The target is an aminotransferase class I/classII domain-containing protein from Chromobacteriaceae.

Target sequence: MHHAQENETTPLFARTAERLTKEFLCGLSALQRMKSEIDRCERIASDIASHGLNVTPLYSSQTGLEIYVRDADDEQAHRAIVQAAQSAELSVLPQPGSASYLLLPSLATPGNPRAITVWRA

Starting antibody Fv, with heavy (HC) and light (LC) chains each numbered sequentially: VH: QVQLQQPGAELVKPGASVKLSCKASGYTSKHYDMHWVKQRPGRGLEWIGRIFPLLGFIKYNEKFKSKATLTVDKPSSTAYMQLSSLTSEDSAVYYCARASLASHNALEYWGQGTTLTVSS VL: QAVVTQESALTTSPGETVTLTCRSSTGIVGSDNHINWVQEKPDHLFTGLIGGTSYRVPGVPARFSGSLIGDKAALTITGAQTEDEAIYFCALYRGSRFVFGGGTKLTVL

Modelled complex:
Amino acid sequence: MHHAQENETTPLFARTAERLTKEFLCGLSALQRMKSEIDRCERIASDIASHGLNVTPLYSSQTGLEIYVRDADDEQAHRAIVQAAQSAELSVLPQPGSASYLLLPSLATPGNPRAITVWRA
Amino acid sequence: QVQLQQPGAELVKPGASVKLSCKASGYTSKHYDMHWVKQRPGRGLEWIGRIFPLLGFIKYNEKFKSKATLTVDKPSSTAYMQLSSLTSEDSAVYYCARASLASHNALEYWGQGTTLTVSS
Amino acid sequence: QAVVTQESALTTSPGETVTLTCRSSTGIVGSDNHINWVQEKPDHLFTGLIGGTSYRVPGVPARFSGSLIGDKAALTITGAQTEDEAIYFCALYRGSRFVFGGGTKLTVL
Repeated sequence: MHHAQENETTPLFARTAERLTKEFLCGLSALQRMKSEIDRCERIASDIASHGLNVTPLYSSQTGLEIYVRDADDEQAHRAIVQAAQSAELSVLPQPGSASYLLLPSLATPGNPRAITVWRA
Repeated sequence: QVQLQQPGAELVKPGASVKLSCKASGYTSKHYDMHWVKQRPGRGLEWIGRIFPLLGFIKYNEKFKSKATLTVDKPSSTAYMQLSSLTSEDSAVYYCARASLASHNALEYWGQGTTLTVSS
Repeated sequence: QAVVTQESALTTSPGETVTLTCRSSTGIVGSDNHINWVQEKPDHLFTGLIGGTSYRVPGVPARFSGSLIGDKAALTITGAQTEDEAIYFCALYRGSRFVFGGGTKLTVL
């Protein structure tokens, strides 16, 4: 009790260091909670890449799970994405008005934070 | 609104190199390509190449592969195209144009162009 | 290597529907490539209209539409207006590369 409430005079350096440490630990915990979904995203990206495509998976807390399929024609990319999603037991949802796909667990909605956005272009 | 700012003109001597800039301002997303396009008077448009700044992927028109070098500086939101070994054939207006991945690679926004004159 | 061909010029009147076409020398437009449409107005003012053959860029007037007609891509202006007088380029997008057509000068009288 006394440390948290009575230390408003804690030196600025120490308060800043404590804040940064808490932010780092919170970020690491959030990353670890996503580990299985990040690993799945990486496996899907590897499966797509096995078709000879240029594929890069990404994750950030701001944009979520993403896969970039670059420099492939549309049919080749589409076929590879659908096959990889089927192998991972994910639904493929083309996004209207966008050159992207959404990969979802079968009962999830488009807003699910575990969805994977696949950009093909 | 996204705006692409290019210098209006550049005057250079044959054999030199020049580095043309394209600074993006306004709200931008990371899901875009930056393209470079050449226009000579009375002629159509020639695509030079594209850079994907997020991942650093570059594609060149084979015609320009030994002429142009595309780079970006992410902190300043500025794309660059360096043209080397300049000749009179390089005199043209050069545009940067931004294509959105979300818009099926539509070339939505264009700079006003830089007029490059290669003269002795 | 592809050559993209457009009409050199077309004339229309305010309120009329006009269609510009775009053909590729290396294959049928549509199945494995996309067409962009770009408008050039005086003083080198370029604006993107259409991407992905038929996707209208946000903010572009609804009178502009992109489509396929046979083996050609088409830009249709339904109810042309005087401010639509411009040069219109189509660009073939394939494998992250563009090839531009020669442009169509549209005159609105």

All structures and binding outcomes here are computed, and none has been checked by experiment.

## Round 1

Is HC Phe57Trp something I'd regret ordering?

Result: No, predicted binding improves, and it becomes the baseline. In CDR-H2, Phe57 packs against target Arg70 alone, while tryptophan also reaches Asn54, Val55, Thr56 and Tyr68. The broader ring's coverage probably outweighs the loss of HC His104's contact with target Ala99.

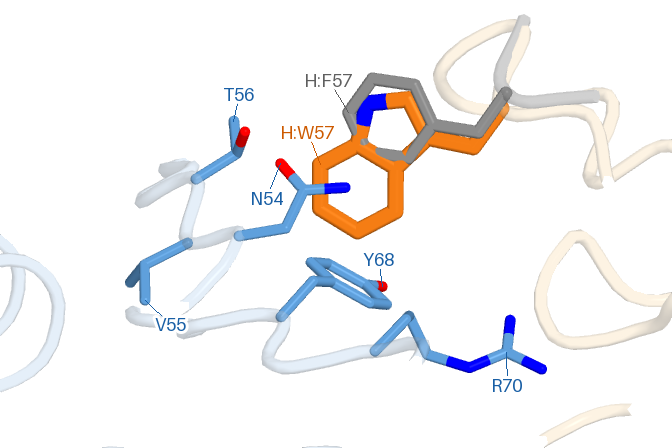
HC Phe57Trp beside target Asn54, Val55, Thr56, Tyr68 and Arg70, with the old side chain gray, the new orange and the target blue. Here and below, any dashes link polar atoms that lie close in one sampled model; only those that persist from model to model count as bonds in the text.

## Round 2

Does HC His104Asn with LC Asp32Gly/Phe98Leu retain, exceed or fall short of the baseline's binding?

Result: It is predicted to exceed it, so all three edits carry forward. In CDR-H3, Asn104 keeps histidine's packing against target Gly97 and Ser98. In CDR-L1, Gly32 removes a carboxylate lying against target Asp74, possibly easing repulsion. LC position 98 makes no lasting contact either way, and LC Tyr93 gains a hydrogen bond to target Arg70. No single edit can be credited.

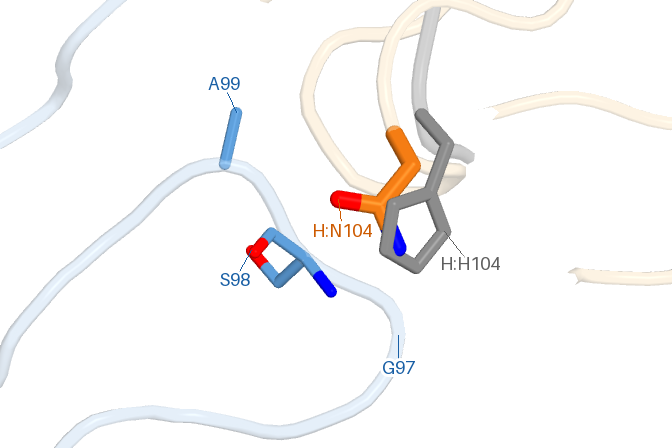
HC His104Asn with target Gly97, Ser98 and Ala99.

## Round 3

Might LC Gly95Ile bind more poorly?

Result: No, binding should be similar, and the baseline stands. Isoleucine turns CDR-L3's glancing contact with target Asp71 and Ala72 into packing. HC Lys59 gains a salt bridge to target Asp71 and HC Leu101 meets target Ala121, but LC Tyr93 loses its new hydrogen bond. These shifts may cancel.

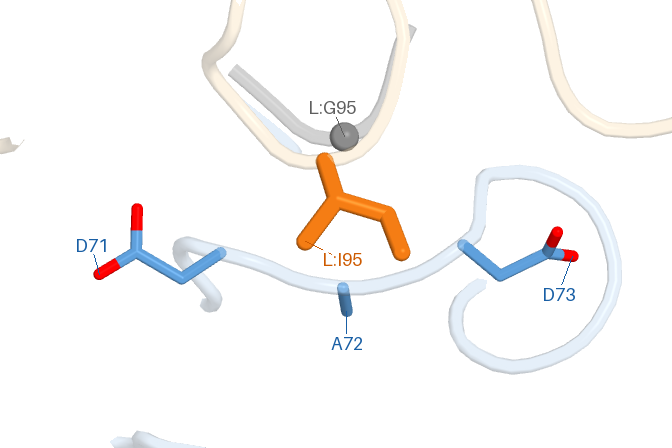
LC Gly95Ile with target Asp71, Ala72 and Asp73.

## Round 4

How does HC Leu54Gln affect binding strength?

Result: Predicted strength drops sharply, so leucine stays. This CDR-H2 residue packs against target Leu58 and Tyr68, whereas glutamine offers only a hydrogen bond to Tyr68. HC Lys30 also loses its hold on target Thr63 and Glu66. A polar amide seems a poor match for this hydrophobic patch.

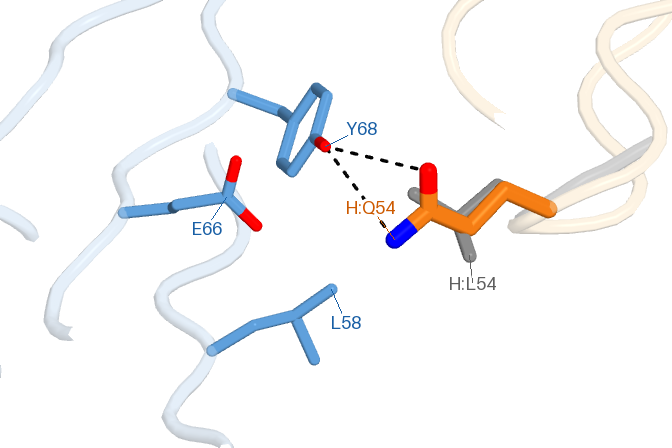
HC Leu54Gln with target Leu58, Glu66 and Tyr68.

## Round 5

Would I regret ordering LC Ser31Gly?

Result: Not really; predicted binding is about the same, and the baseline is kept. CDR-L1 gives up serine's hydrogen bond to target Glu75, and glycine only grazes target Asp74. That bond apparently contributes little.

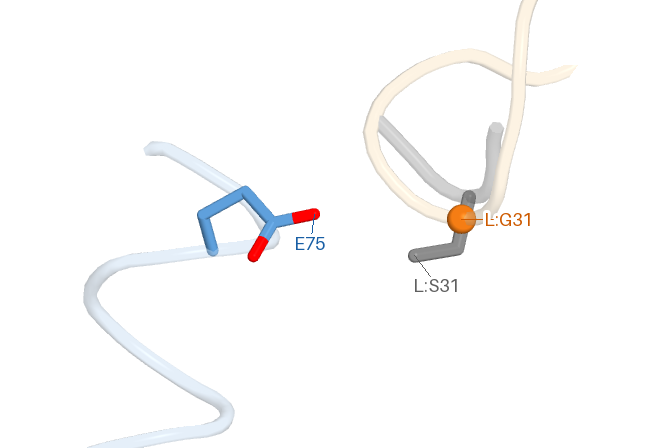
LC Ser31Gly with target Glu75.

## Round 6

Where does HC Pro53Val/Ile58Thr with LC His34Pro stand against the baseline?

Result: It falls far short in predicted binding and is dropped. Proline removes CDR-L1's hydrogen bond from His34 to target Asp74. The CDR-H2 edits make little contact, with Thr58 just brushing target Arg70, but could reshape their loop. HC Lys30 loses target Thr63 and Glu66, and gains at target Ala121 and Asp71 do not compensate. This round cannot apportion the blame.

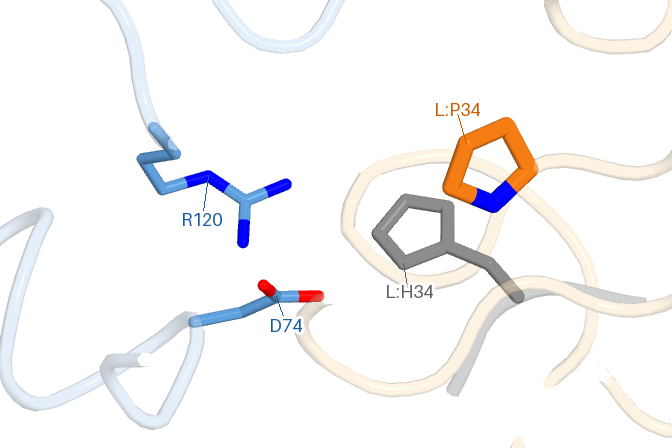
LC His34Pro with target Asp74 and Arg120.

## Round 7

Should we expect weaker binding from HC Asn105Phe?

Result: No, it should bind far better, and it is the new baseline. In CDR-H3, asparagine only skims target Ala99 and Ala121. Phenylalanine packs against both and against Arg120, plausibly filling an underused space. HC Phe52 and Trp57 now reach target Ala121 too, and Trp57 trades target Asn54 for Val69. Target Arg70 loses its salt bridge with HC Asp33, but also its like-charged neighbor, HC Arg50.

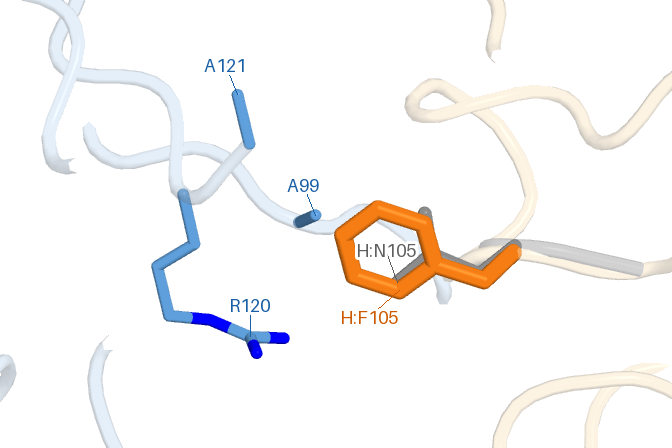
HC Asn105Phe with target Ala99, Arg120 and Ala121.

## Round 8

What does LC Gly95Ile do to binding on this baseline?

Result: Predicted strength is again essentially unaffected, so glycine remains. Isoleucine packs against target Asp71 and Asp73, which glycine hardly reaches. A hydrocarbon side chain probably gains little beside these carboxylates.

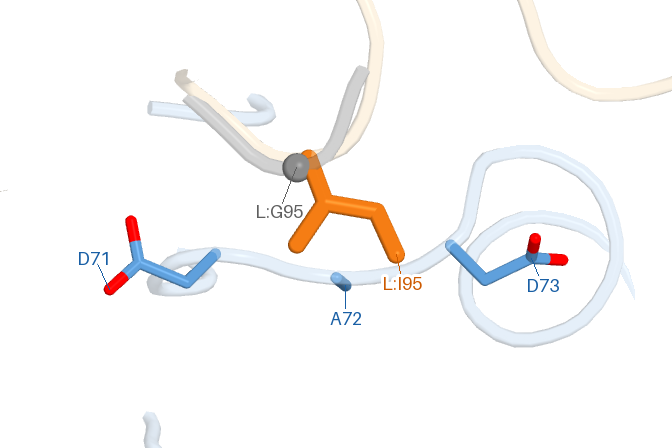
LC Gly95Ile with target Asp71, Ala72 and Asp73.

## Round 9

Is HC Ile58Thr an order I'd regret?

Result: Probably; predicted binding gets far worse, and the edit is discarded. Ile58 only brushes target Arg70, and the variant cannot be placed reliably, so contacts do not explain the loss. Isoleucine may support CDR-H2 beside Trp57, and this edit may have contributed to the drop in round 6.

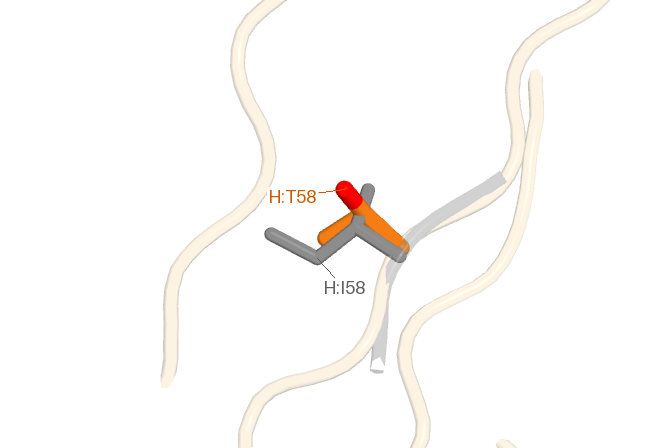
HC Ile58Thr laid onto the baseline's pose, with no target residue near enough to draw.

## Round 10

Does LC Ser31Thr match, beat or trail the baseline?

Result: It roughly matches it in predicted binding, and serine stays. Both residues just graze target Glu75. As with glycine earlier, this CDR-L1 position seems tolerant of small side chains.

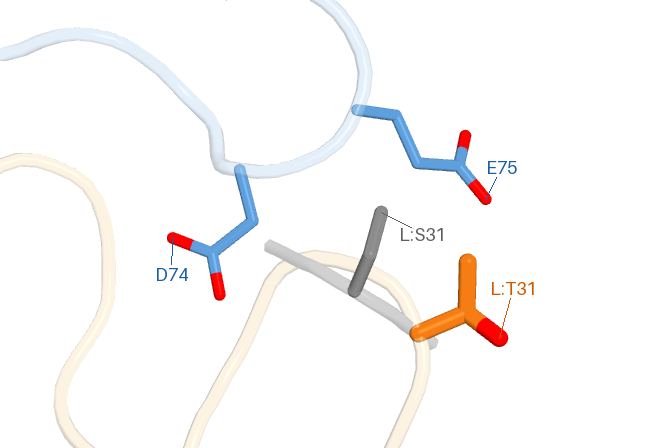
LC Ser31Thr with target Asp74 and Glu75.

## Round 11

Might LC Gly32Asp/Arg94Glu/Gly95Leu weaken binding?

Result: Yes, much poorer binding is expected, and the baseline holds. The original CDR-L1 and CDR-L3 residues lightly touch an acidic stretch of the target: Asp71, Asp73, Asp74 and Glu75. The variant has no dependable pose. Adding two carboxylates and removing an arginine here suggests repulsion, though the edits are not separated.

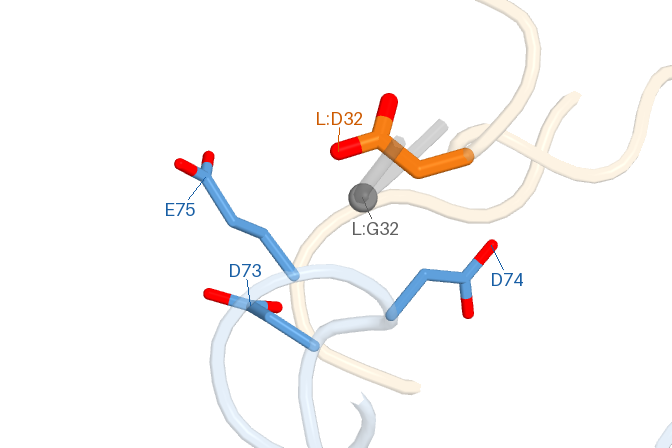
LC Gly32Asp laid onto the baseline's pose, with target Asp73, Asp74 and Glu75.

## Round 12

What is the impact of HC His31Lys?

Result: Predicted binding strength falls steeply, so histidine is retained. In CDR-H1, it hydrogen-bonds to target Glu66, Tyr68 and Trp119 and packs against both aromatics. Lysine forms a salt bridge with Glu66 and still touches Trp119, but loses the rest. Neighboring HC Lys30 also lets go of target Thr63 and Glu66. A flexible charged chain apparently cannot replace the polar ring.

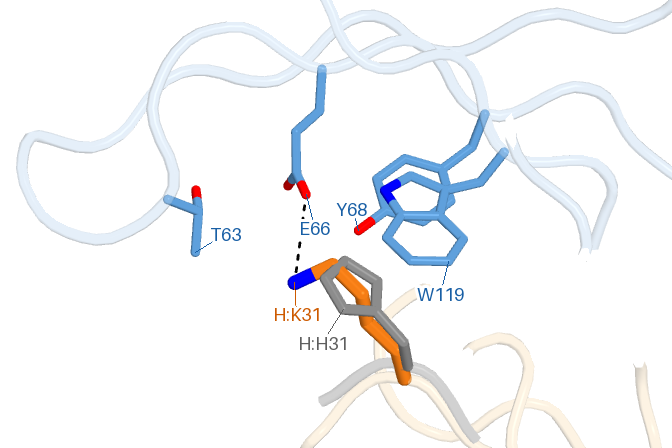
HC His31Lys with target Thr63, Glu66, Tyr68 and Trp119.

## Round 13

Would I be sorry to order HC Asn104His with LC Ser31Gly/Gly95Val?

Result: Probably; modelled binding is far worse, and none carries forward. His104 packs against target Gly97 and Ser98 and bonds to Ser98's backbone, but lacks Asn104's hydrogen bonds to target Arg120 and Gly97's backbone. HC Phe52 and Trp57 lose target Ala121. LC Gly31 makes no stable contact, while LC Val95 packs against target Asp71 and Ala72. Earlier single edits at these LC positions were neutral, making His104 the likeliest cause, though unproven.

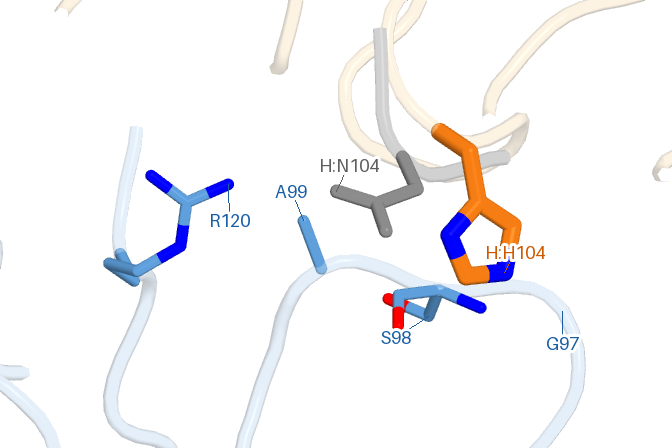
HC Asn104His with target Gly97, Ser98, Ala99 and Arg120.

## Round 14

Does LC His34Ser retain, exceed or fall short of the baseline's binding?

Result: It is predicted to fall far short, and is set aside. His34 in CDR-L1 both hydrogen-bonds to and packs against target Asp74. Serine may be too short to do either, although the variant's pose is too uncertain to tell. Proline's loss of that bond in round 6 fits this reading.

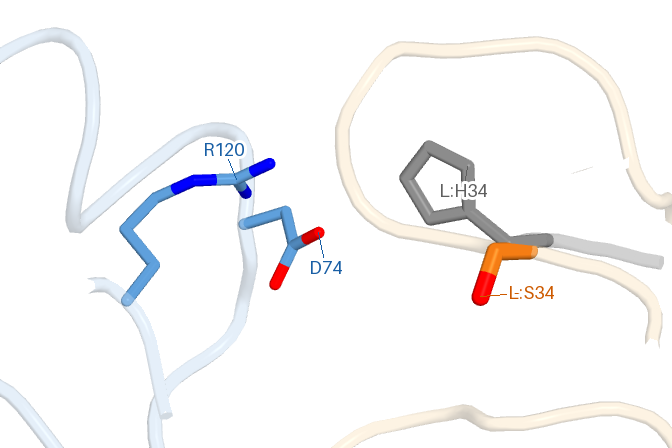
LC His34Ser with target Asp74 and Arg120.

## Round 15

Could HC Phe105Leu be expected to bind more poorly?

Result: Yes, it should bind far more poorly, so phenylalanine stays. Like the original asparagine, leucine only skims target Ala99 and Ala121, and it misses Arg120. HC Trp57 loses target Val69 and Ala121, and HC Lys59 loses its salt bridge to target Asp71. Hydrophobicity alone seems insufficient; the ring's size and flat shape probably matter.

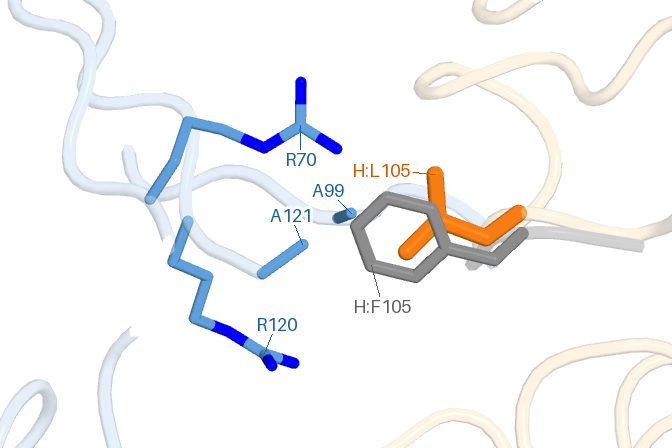
HC Phe105Leu with target Arg70, Ala99, Arg120 and Ala121.

## What does this target want from a binder?

The best design is the round 7 baseline, carrying HC Phe57Trp/His104Asn/Asn105Phe and LC Asp32Gly/Phe98Leu. It has a confidently modelled interface and is predicted to bind far better than the start.

Final sequence: VH: QVQLQQPGAELVKPGASVKLSCKASGYTSKHYDMHWVKQRPGRGLEWIGRIFPLLGWIKYNEKFKSKATLTVDKPSSTAYMQLSSLTSEDSAVYYCARASLASNFALEYWGQGTTLTVSS VL: QAVVTQESALTTSPGETVTLTCRSSTGIVGSGNHINWVQEKPDHLFTGLIGGTSYRVPGVPARFSGSLIGDKAALTITGAQTEDEAIYFCALYRGSRLVFGGGTKLTVL

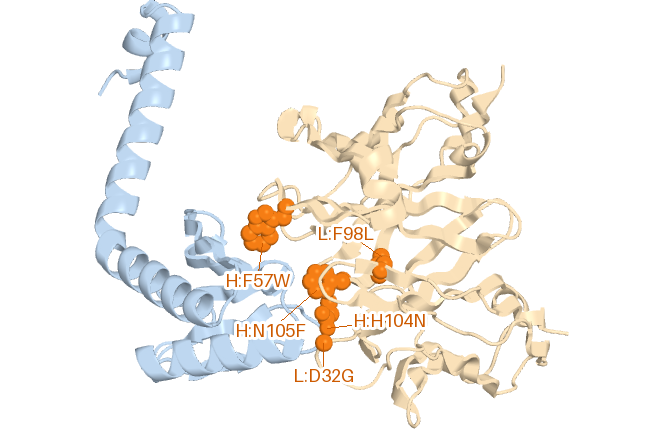
The final complex, with the target pale blue, the binder pale orange and changed side chains as orange spheres.

The predictions favor large aromatics at two HC positions: Trp57 across target Thr56, Tyr68, Val69, Arg70 and Ala121, and Phe105 against target Ala99, Arg120 and Ala121. They favor hydrophobic HC Leu54 on target Leu58 and Tyr68, and Ile58 despite its minimal contact.

Among polar residues, they favor HC His31 at target Glu66, Tyr68 and Trp119, LC His34 at target Asp74 and, less certainly, HC Asn104 at target Arg120. HC Lys30 pairs with target Glu66 and HC Arg50 and Lys59 with target Asp71, though these positions are never edited.

LC positions 31 and 95 tolerate the single edits tried, without predicted gain. The predictions argue against shrinking HC Phe105 or LC His34, putting polar residues at HC 54 or 58, replacing HC His31 with lysine and, tentatively, adding negative charge opposite the target's acidic stretch from Asp71 to Glu75.